# Designing a minibinder against ribonuclease VapC

The target is VapC, a ribonuclease from Actinomycetota, and the binder is a 93-residue miniprotein.

Target sequence: MTTAAQTRPVLVDTNVASYMLVRSGEQRALWSEHLLGRVLVIAVQTRVELLALPLTNNWGERKANRLVETLEGLPVVPVDVEVQQRYVALSAWGRRTGHAIGQPAQVADRWIAATALAHDLELATQDGHFDGIPDLKRLPAV

Starting binder: KSSSSSSSSEEEEVADILFEMVLAVQRELLNKKGDGNPKAEDVIKDFLEKNPKKAKKLFKFVARKKGISIEEAKELFEEDPIAFFRLARKLIR

This is the structural model for those sequences.
Amino acid sequence: MTTAAQTRPVLVDTNVASYMLVRSGEQRALWSEHLLGRVLVIAVQTRVELLALPLTNNWGERKANRLVETLEGLPVVPVDVEVQQRYVALSAWGRRTGHAIGQPAQVADRWIAATALAHDLELATQDGHFDGIPDLKRLPAV
Amino acid sequence: KSSSSSSSSEEEEVADILFEMVLAVQRELLNKKGDGNPKAEDVIKDFLEKNPKKAKKLFKFVARKKGISIEEAKELFEEDPIAFFRLARKLIR
């Protein structure tokens, strides 16, 4: 019987992270149910997108500090050599196959997918751009 | 991006409480990794014990939506806190 829950972390994409950290309502509750009991991590791309929000939207200090405090509790997966290798492979594969992940406009999603693939992480997302990528584990499963 | 406008502030408060539980469990997993194995149900129980006003809001919400007493809602929670969490989430619809 497995006793130690070395629960593999879940990578949350930028939209899911926004529902949980910035927005509220039904989507926050839905994702809370999907993610209860998991360690949530984010890609570097997601972290910088979230940190930009207070600056681009001129948030008040209290709201901005609340976001920063919550982000400090979320581990960030670095862009190491394996992530870079996966990004390059995804670019080539997507161009070859016509998959959306290879399109120039999808740089942010490509970094997120590469991060998940490099570390064999489930990706929490509602974005169809991740559909059909070999070996990419979706949460909820597709 | 549900356009269900006027989703009640009660539902928003419950959604926030559920999210706080997710963060509480994650904090324990990060702090106890390799030393213990915190169970989500125990962390959730401790969270509500330490936050009685939030607990009251949550039990009242579930009781109202299910048409049961607050005591019956508490019994459901004590029997299976994870199932109760899922029930509360489903009732936000």

The site centres on the target's helical stretch from E26 to L35 and its flanking loops, which the binder meets mainly with helices 1 and 5. All structures and binding outcomes here come from computation, not experiment. Each variant is built on the current lead and compared with it, beginning with the starting binder. Mutations always refer to the binder.

## 1. F19W+F85L+R89E

What does F19W+F85L+R89E do? Predicted binding is greatly reduced, and no reliable complex emerges. In the lead, F19 rests against target M20, L21 and R28, F85 covers target S32, E33 and L36, and R89 forms a salt bridge with E33. Glutamate could repel E33, but any of the three mutations may be responsible.

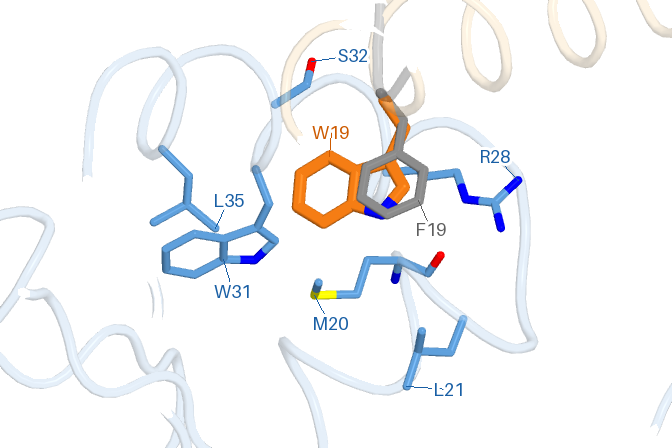
F19W near target M20, L21 and R28, with the old side chain gray, the new one orange and target residues blue. Here and below, any dashes link polar atoms that lie close in one sampled model; a bond that most other predictions lack is treated as absent in the text.

## 2. D16Y+I82M

How does D16Y+I82M compare? Predicted binding is essentially unchanged. Binder D16 hydrogen-bonds to target S24 and pairs with R28, whereas tyrosine lies against target R28 and R66. Binder M82 meets target L36 more fully, while A15 leaves target G25. New packing may offset the lost polar bonds.

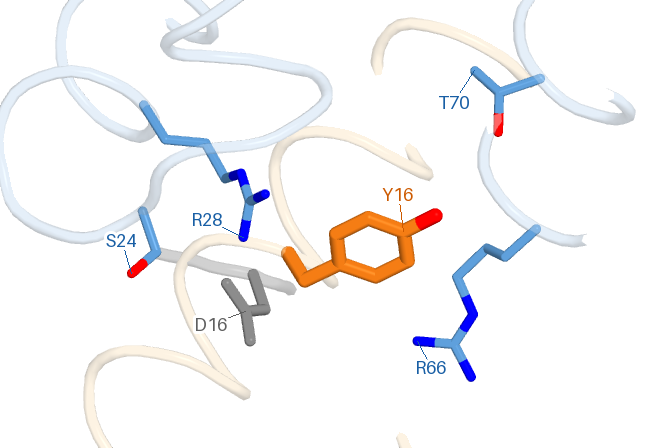
D16Y with target S24, R28 and R66.

## 3. A15Y+V25Q

What follows from A15Y+V25Q? A large predicted loss, with no dependable pose. Binder A15 sits against target G25, where a ring may not fit. Glutamine also puts a polar group where binder V25 touches target L36 and G37.

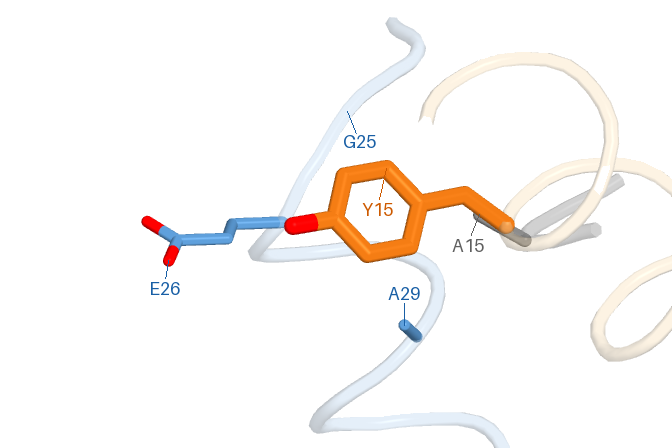
A15Y with target G25, E26 and A29.

## 4. D16T+R93Y

Where does D16T+R93Y rank? It ranks worse. Threonine hydrogen-bonds to target R28 but gives up the salt bridge and the bond to S24. Binder Y93 settles against target G25 and E26, where arginine only grazed E26. Since variant 2 tolerates losing the same bonds, their loss is an incomplete explanation.

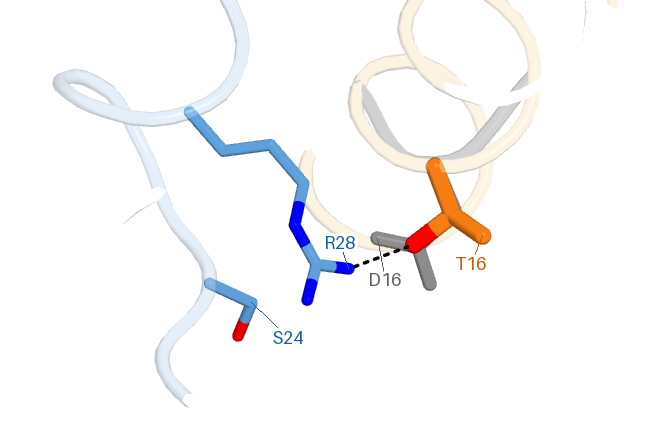
D16T with target S24 and R28.

## 5. L18V+F85Y

What happens with L18V+F85Y? Predicted binding drops sharply, and the binder cannot be placed with confidence. Valine shortens a side chain that only just reaches target A29 and S32. Tyrosine adds a hydroxyl to the ring covering target S32, E33 and L36, where it may lack room or a partner.

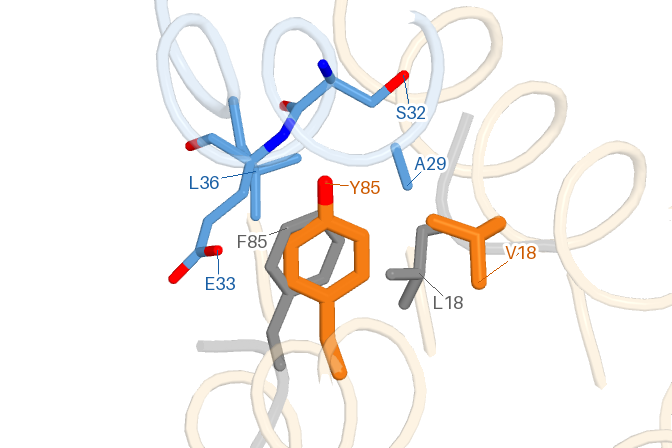
L18V and F85Y with target A29, S32, E33 and L36.

## 6. E12N+E41D+I92V

Does E12N+E41D+I92V shift the ranking? It ranks about level. Binder N12 hydrogen-bonds to target S24 and the G25 backbone, which glutamate only brushed. Position 92 moves from target E26 to A29, and position 41 still makes no lasting contact. Extra hydrogen bonds need not bring a predicted gain.

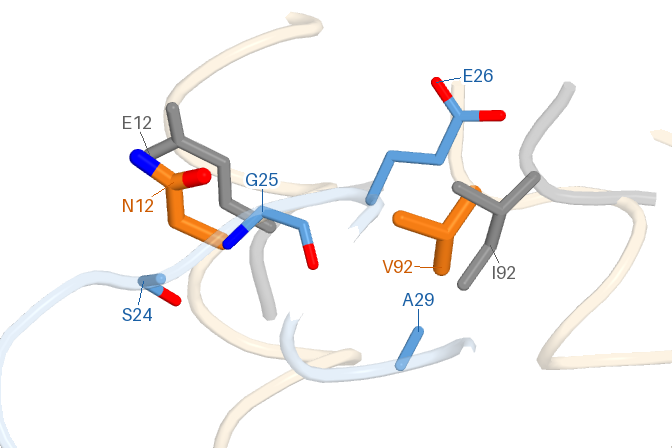
E12N and I92V with target S24, G25, E26 and A29.

## 7. D16H+L30F

How does D16H+L30F fare? It ranks far worse and yields no trustworthy pose. Histidine removes the negative charge facing target R28, while phenylalanine may crowd target V39 and P75, which binder L30 touches. Position 16 has already accepted a ring, so suspicion leans toward L30F.

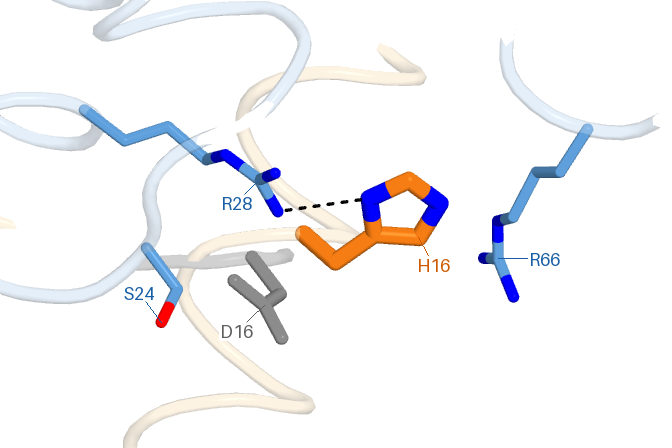
D16H with target S24, R28 and R66.

## 8. K1S+F85L

What comes of K1S+F85L? The predicted loss is large. Binder position 1 has no stable contact before or after. At position 85, leucine only skims target L36, whereas phenylalanine spanned S32, E33 and L36. Losing that broad ring is the likelier cause.

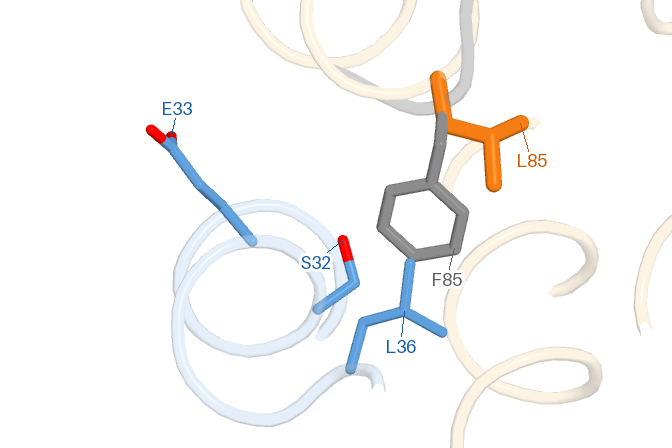
F85L with target S32, E33 and L36.

## 9. A15L+N37I

What is the effect of A15L+N37I? Predicted binding is much reduced, with no convincing complex. Binder N37 has no steady target contact, though replacing it could disturb its loop. As in variant 3, a larger residue at binder position 15 may collide with the target near G25.

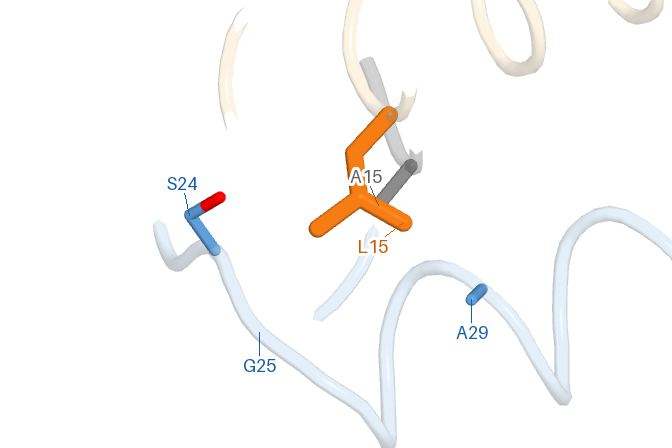
A15L with target S24, G25 and A29.

## 10. A40V+E41D+R93Q

How does A40V+E41D+R93Q rank? It ranks better and becomes the current lead. Binder A40 had no lasting contact, but valine nestles against target T3, A5 and L36 and forms a backbone-to-backbone hydrogen bond with T3. Binder D41 now brushes T3, and position 93 still grazes target E26. Securing the target's N-terminal tail plausibly explains the gain, though no mutation is isolated.

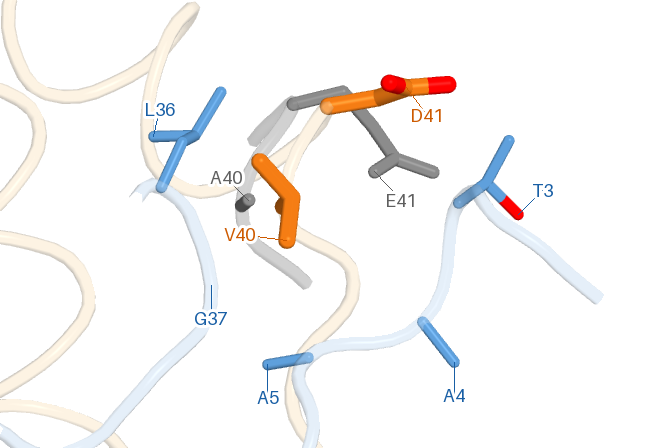
A40V and E41D with target T3, A5 and L36.

## 11. L18M+P38V

What does L18M+P38V bring? A predicted gain, so it takes over as the current lead. Flexible methionine rests against target A29, which leucine hardly reached, and binder V38 keeps proline's backbone hydrogen bond with target A5. Binder F19 adds target T70, while V25 loses target G37, I44 loses target L36, and R86 loses a salt bridge with target E33. A snugger helix 1 or a less constrained loop may outweigh those losses.

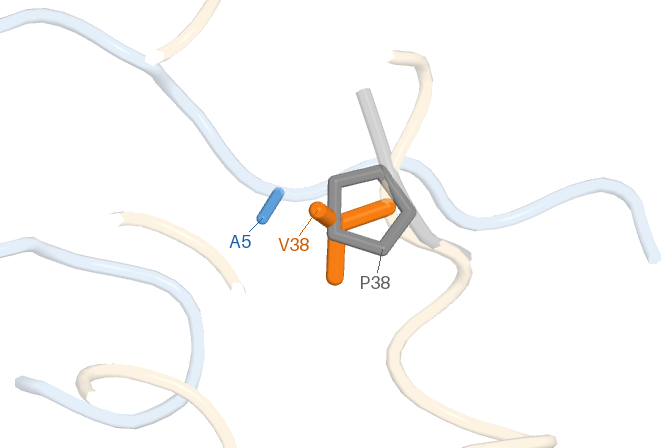
P38V with target A5.

## 12. D16A+L30I+K39Y

Does D16A+L30I+K39Y change the prediction? It ranks about the same. Alanine gives up the bonds to target S24 and R28, and isoleucine loosens the contact with target P75. Binder Y39 picks up target T2 and A4, which may compensate. The R28 salt bridge again appears dispensable.

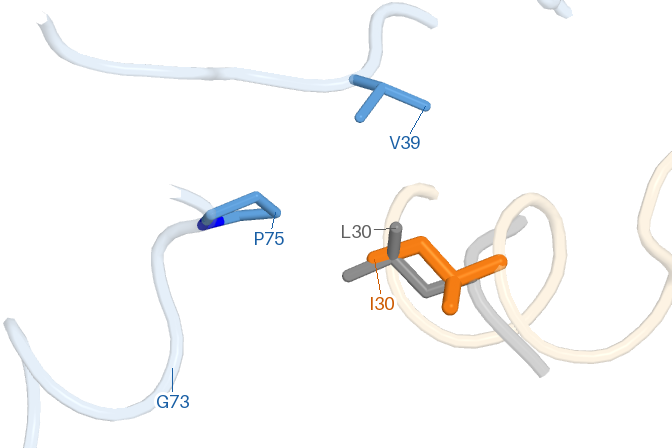
L30I with target V39, G73 and P75.

## 13. L76M+I92V

What about L76M+I92V? Predicted binding holds steady. Binder position 76 makes no stable contact either way, and V92 again trades target E26 for A29. New contacts from binder K39 and D41 to target T2 bring no evident benefit.

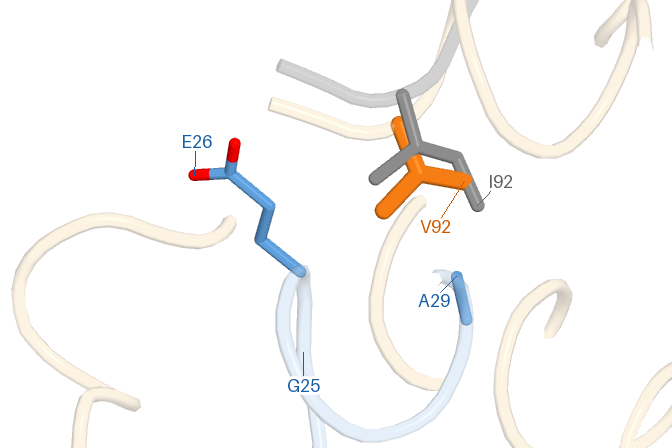
I92V with target G25, E26 and A29.

## 14. M18F+F19M+V40W

Where does M18F+F19M+V40W land? It ranks far worse. Binder F18 keeps target A29, but M19 loses target L21 and T70 while gaining a backbone hydrogen bond to S32. Binder W40 touches target L36 and G37 but abandons T3 and A5. Releasing the tail may contribute to the loss.

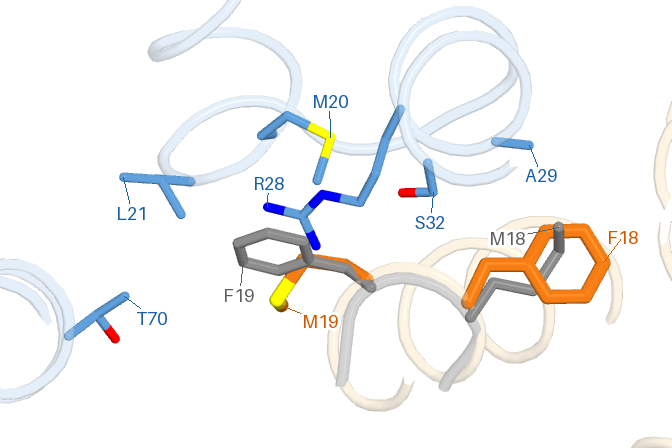
M18F and F19M with target M20, L21, R28 and A29.

## 15. E12N+F19L

How does E12N+F19L perform? There is no clear change in predicted binding. Binder N12 adds a hydrogen bond to the target's G25 backbone. Binder L19 retains target M20, L21 and R28 but loses T70, suggesting that a smaller hydrophobic side chain can serve here.

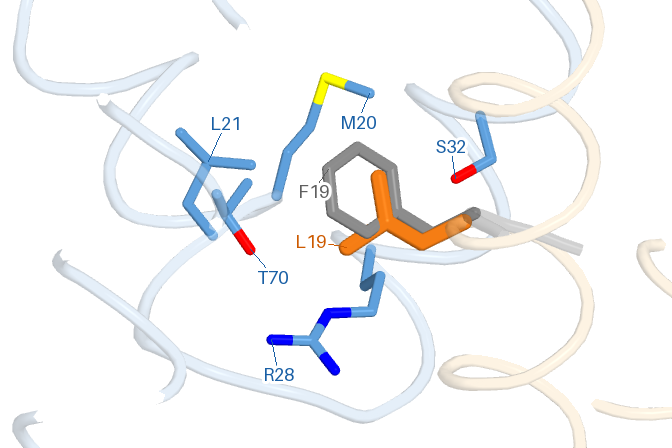
F19L with target M20, L21, R28 and T70.

## 16. F19N+Q93K

What results from F19N+Q93K? The ranking barely moves. Asparagine loses target L21 and T70 but stays against M20 and R28, and hydrogen-bonds to the M20 backbone, perhaps making up for lost packing. Binder K93, like glutamine, only brushes target E26.

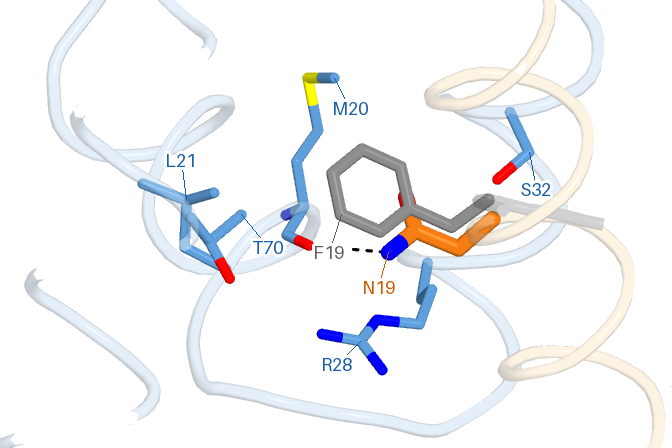
F19N with target M20, L21, R28 and T70.

## 17. M18A+L30F

How does M18A+L30F compare? Predicted binding falls steeply. Alanine loses target A29 and only skims S32, while binder F30 keeps target P75. Binder E12 also leaves target S24, and F85 leaves S32. A gap at position 18 or extra bulk at position 30 could be unsettling the interface.

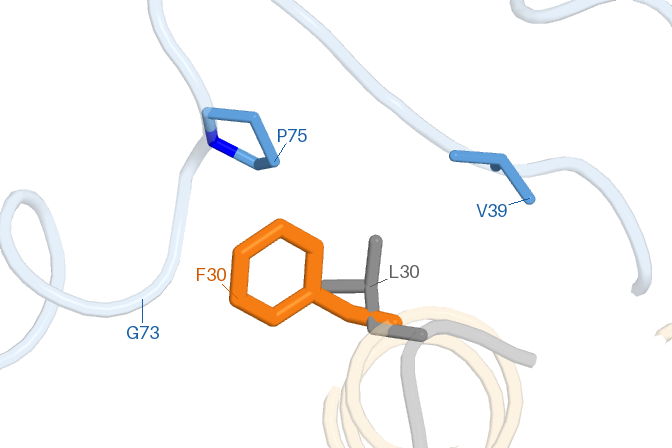
L30F with target V39, G73 and P75.

## 18. M18Q+F19Y

What does M18Q+F19Y do? It gives a large predicted loss. Polar glutamine only grazes target A29 and S32. Tyrosine keeps target M20, L21 and R28 but loses T70. Since variants 15 and 16 tolerate losing T70, weaker packing at position 18 or the added hydroxyl seems more likely to matter.

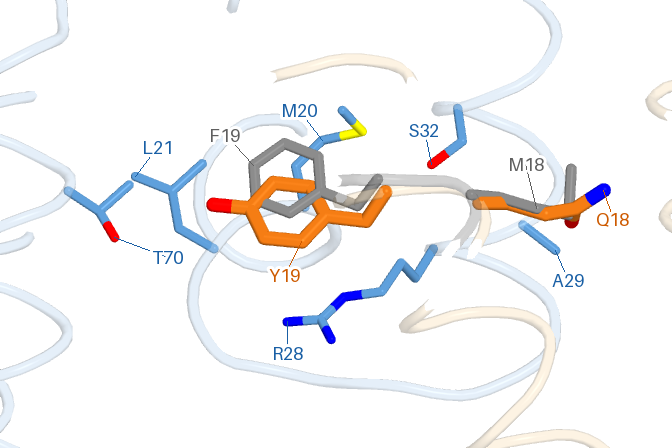
M18Q and F19Y with target M20, L21, R28, A29 and S32.

## What the predictions favor

The best design is variant 11, carrying L18M+P38V+A40V+E41D+R93Q. It ranks far better than the start, and its modelled interface is confident.

Final binder: KSSSSSSSSEEEEVADIMFEMVLAVQRELLNKKGDGNVKVDDVIKDFLEKNPKKAKKLFKFVARKKGISIEEAKELFEEDPIAFFRLARKLIQ

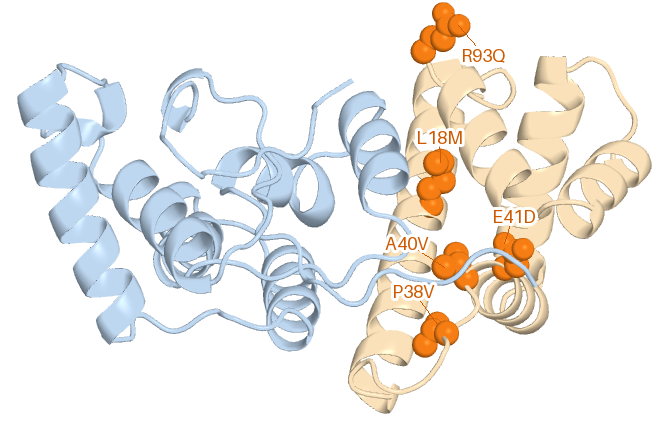
The final complex, with the target pale blue, the binder pale orange and side chains that differ from the start as orange spheres.

Because mutations came in groups, individual preferences remain inferences. Along the target's central helix, the predictions favor a small binder A15 beside G25, methionine at binder position 18 against A29, and phenylalanine at binder position 85 across S32, E33 and L36. At the target's tail, they favor a compact hydrophobic binder V40 against T3 and A5, with backbone hydrogen bonds from positions 38 and 40.

The final interface also relies on binder V22 against target S32 and L36, Q26 hydrogen-bonding to the target's L40 and G73 backbones, L29 against target R38 and V39, and R89 pairing with target E33. None of these is tested alone. Binder position 19 covers target M20 and R28 and accepts phenylalanine, leucine or asparagine. Positions 12, 16, 92 and 93 also allow some variety.

The predictions argue against bulk at binder position 15, phenylalanine in place of binder L30, tryptophan at 19 or 40, charge reversal at 89, and replacing M18 or F85. Each appears only in variants with large predicted losses.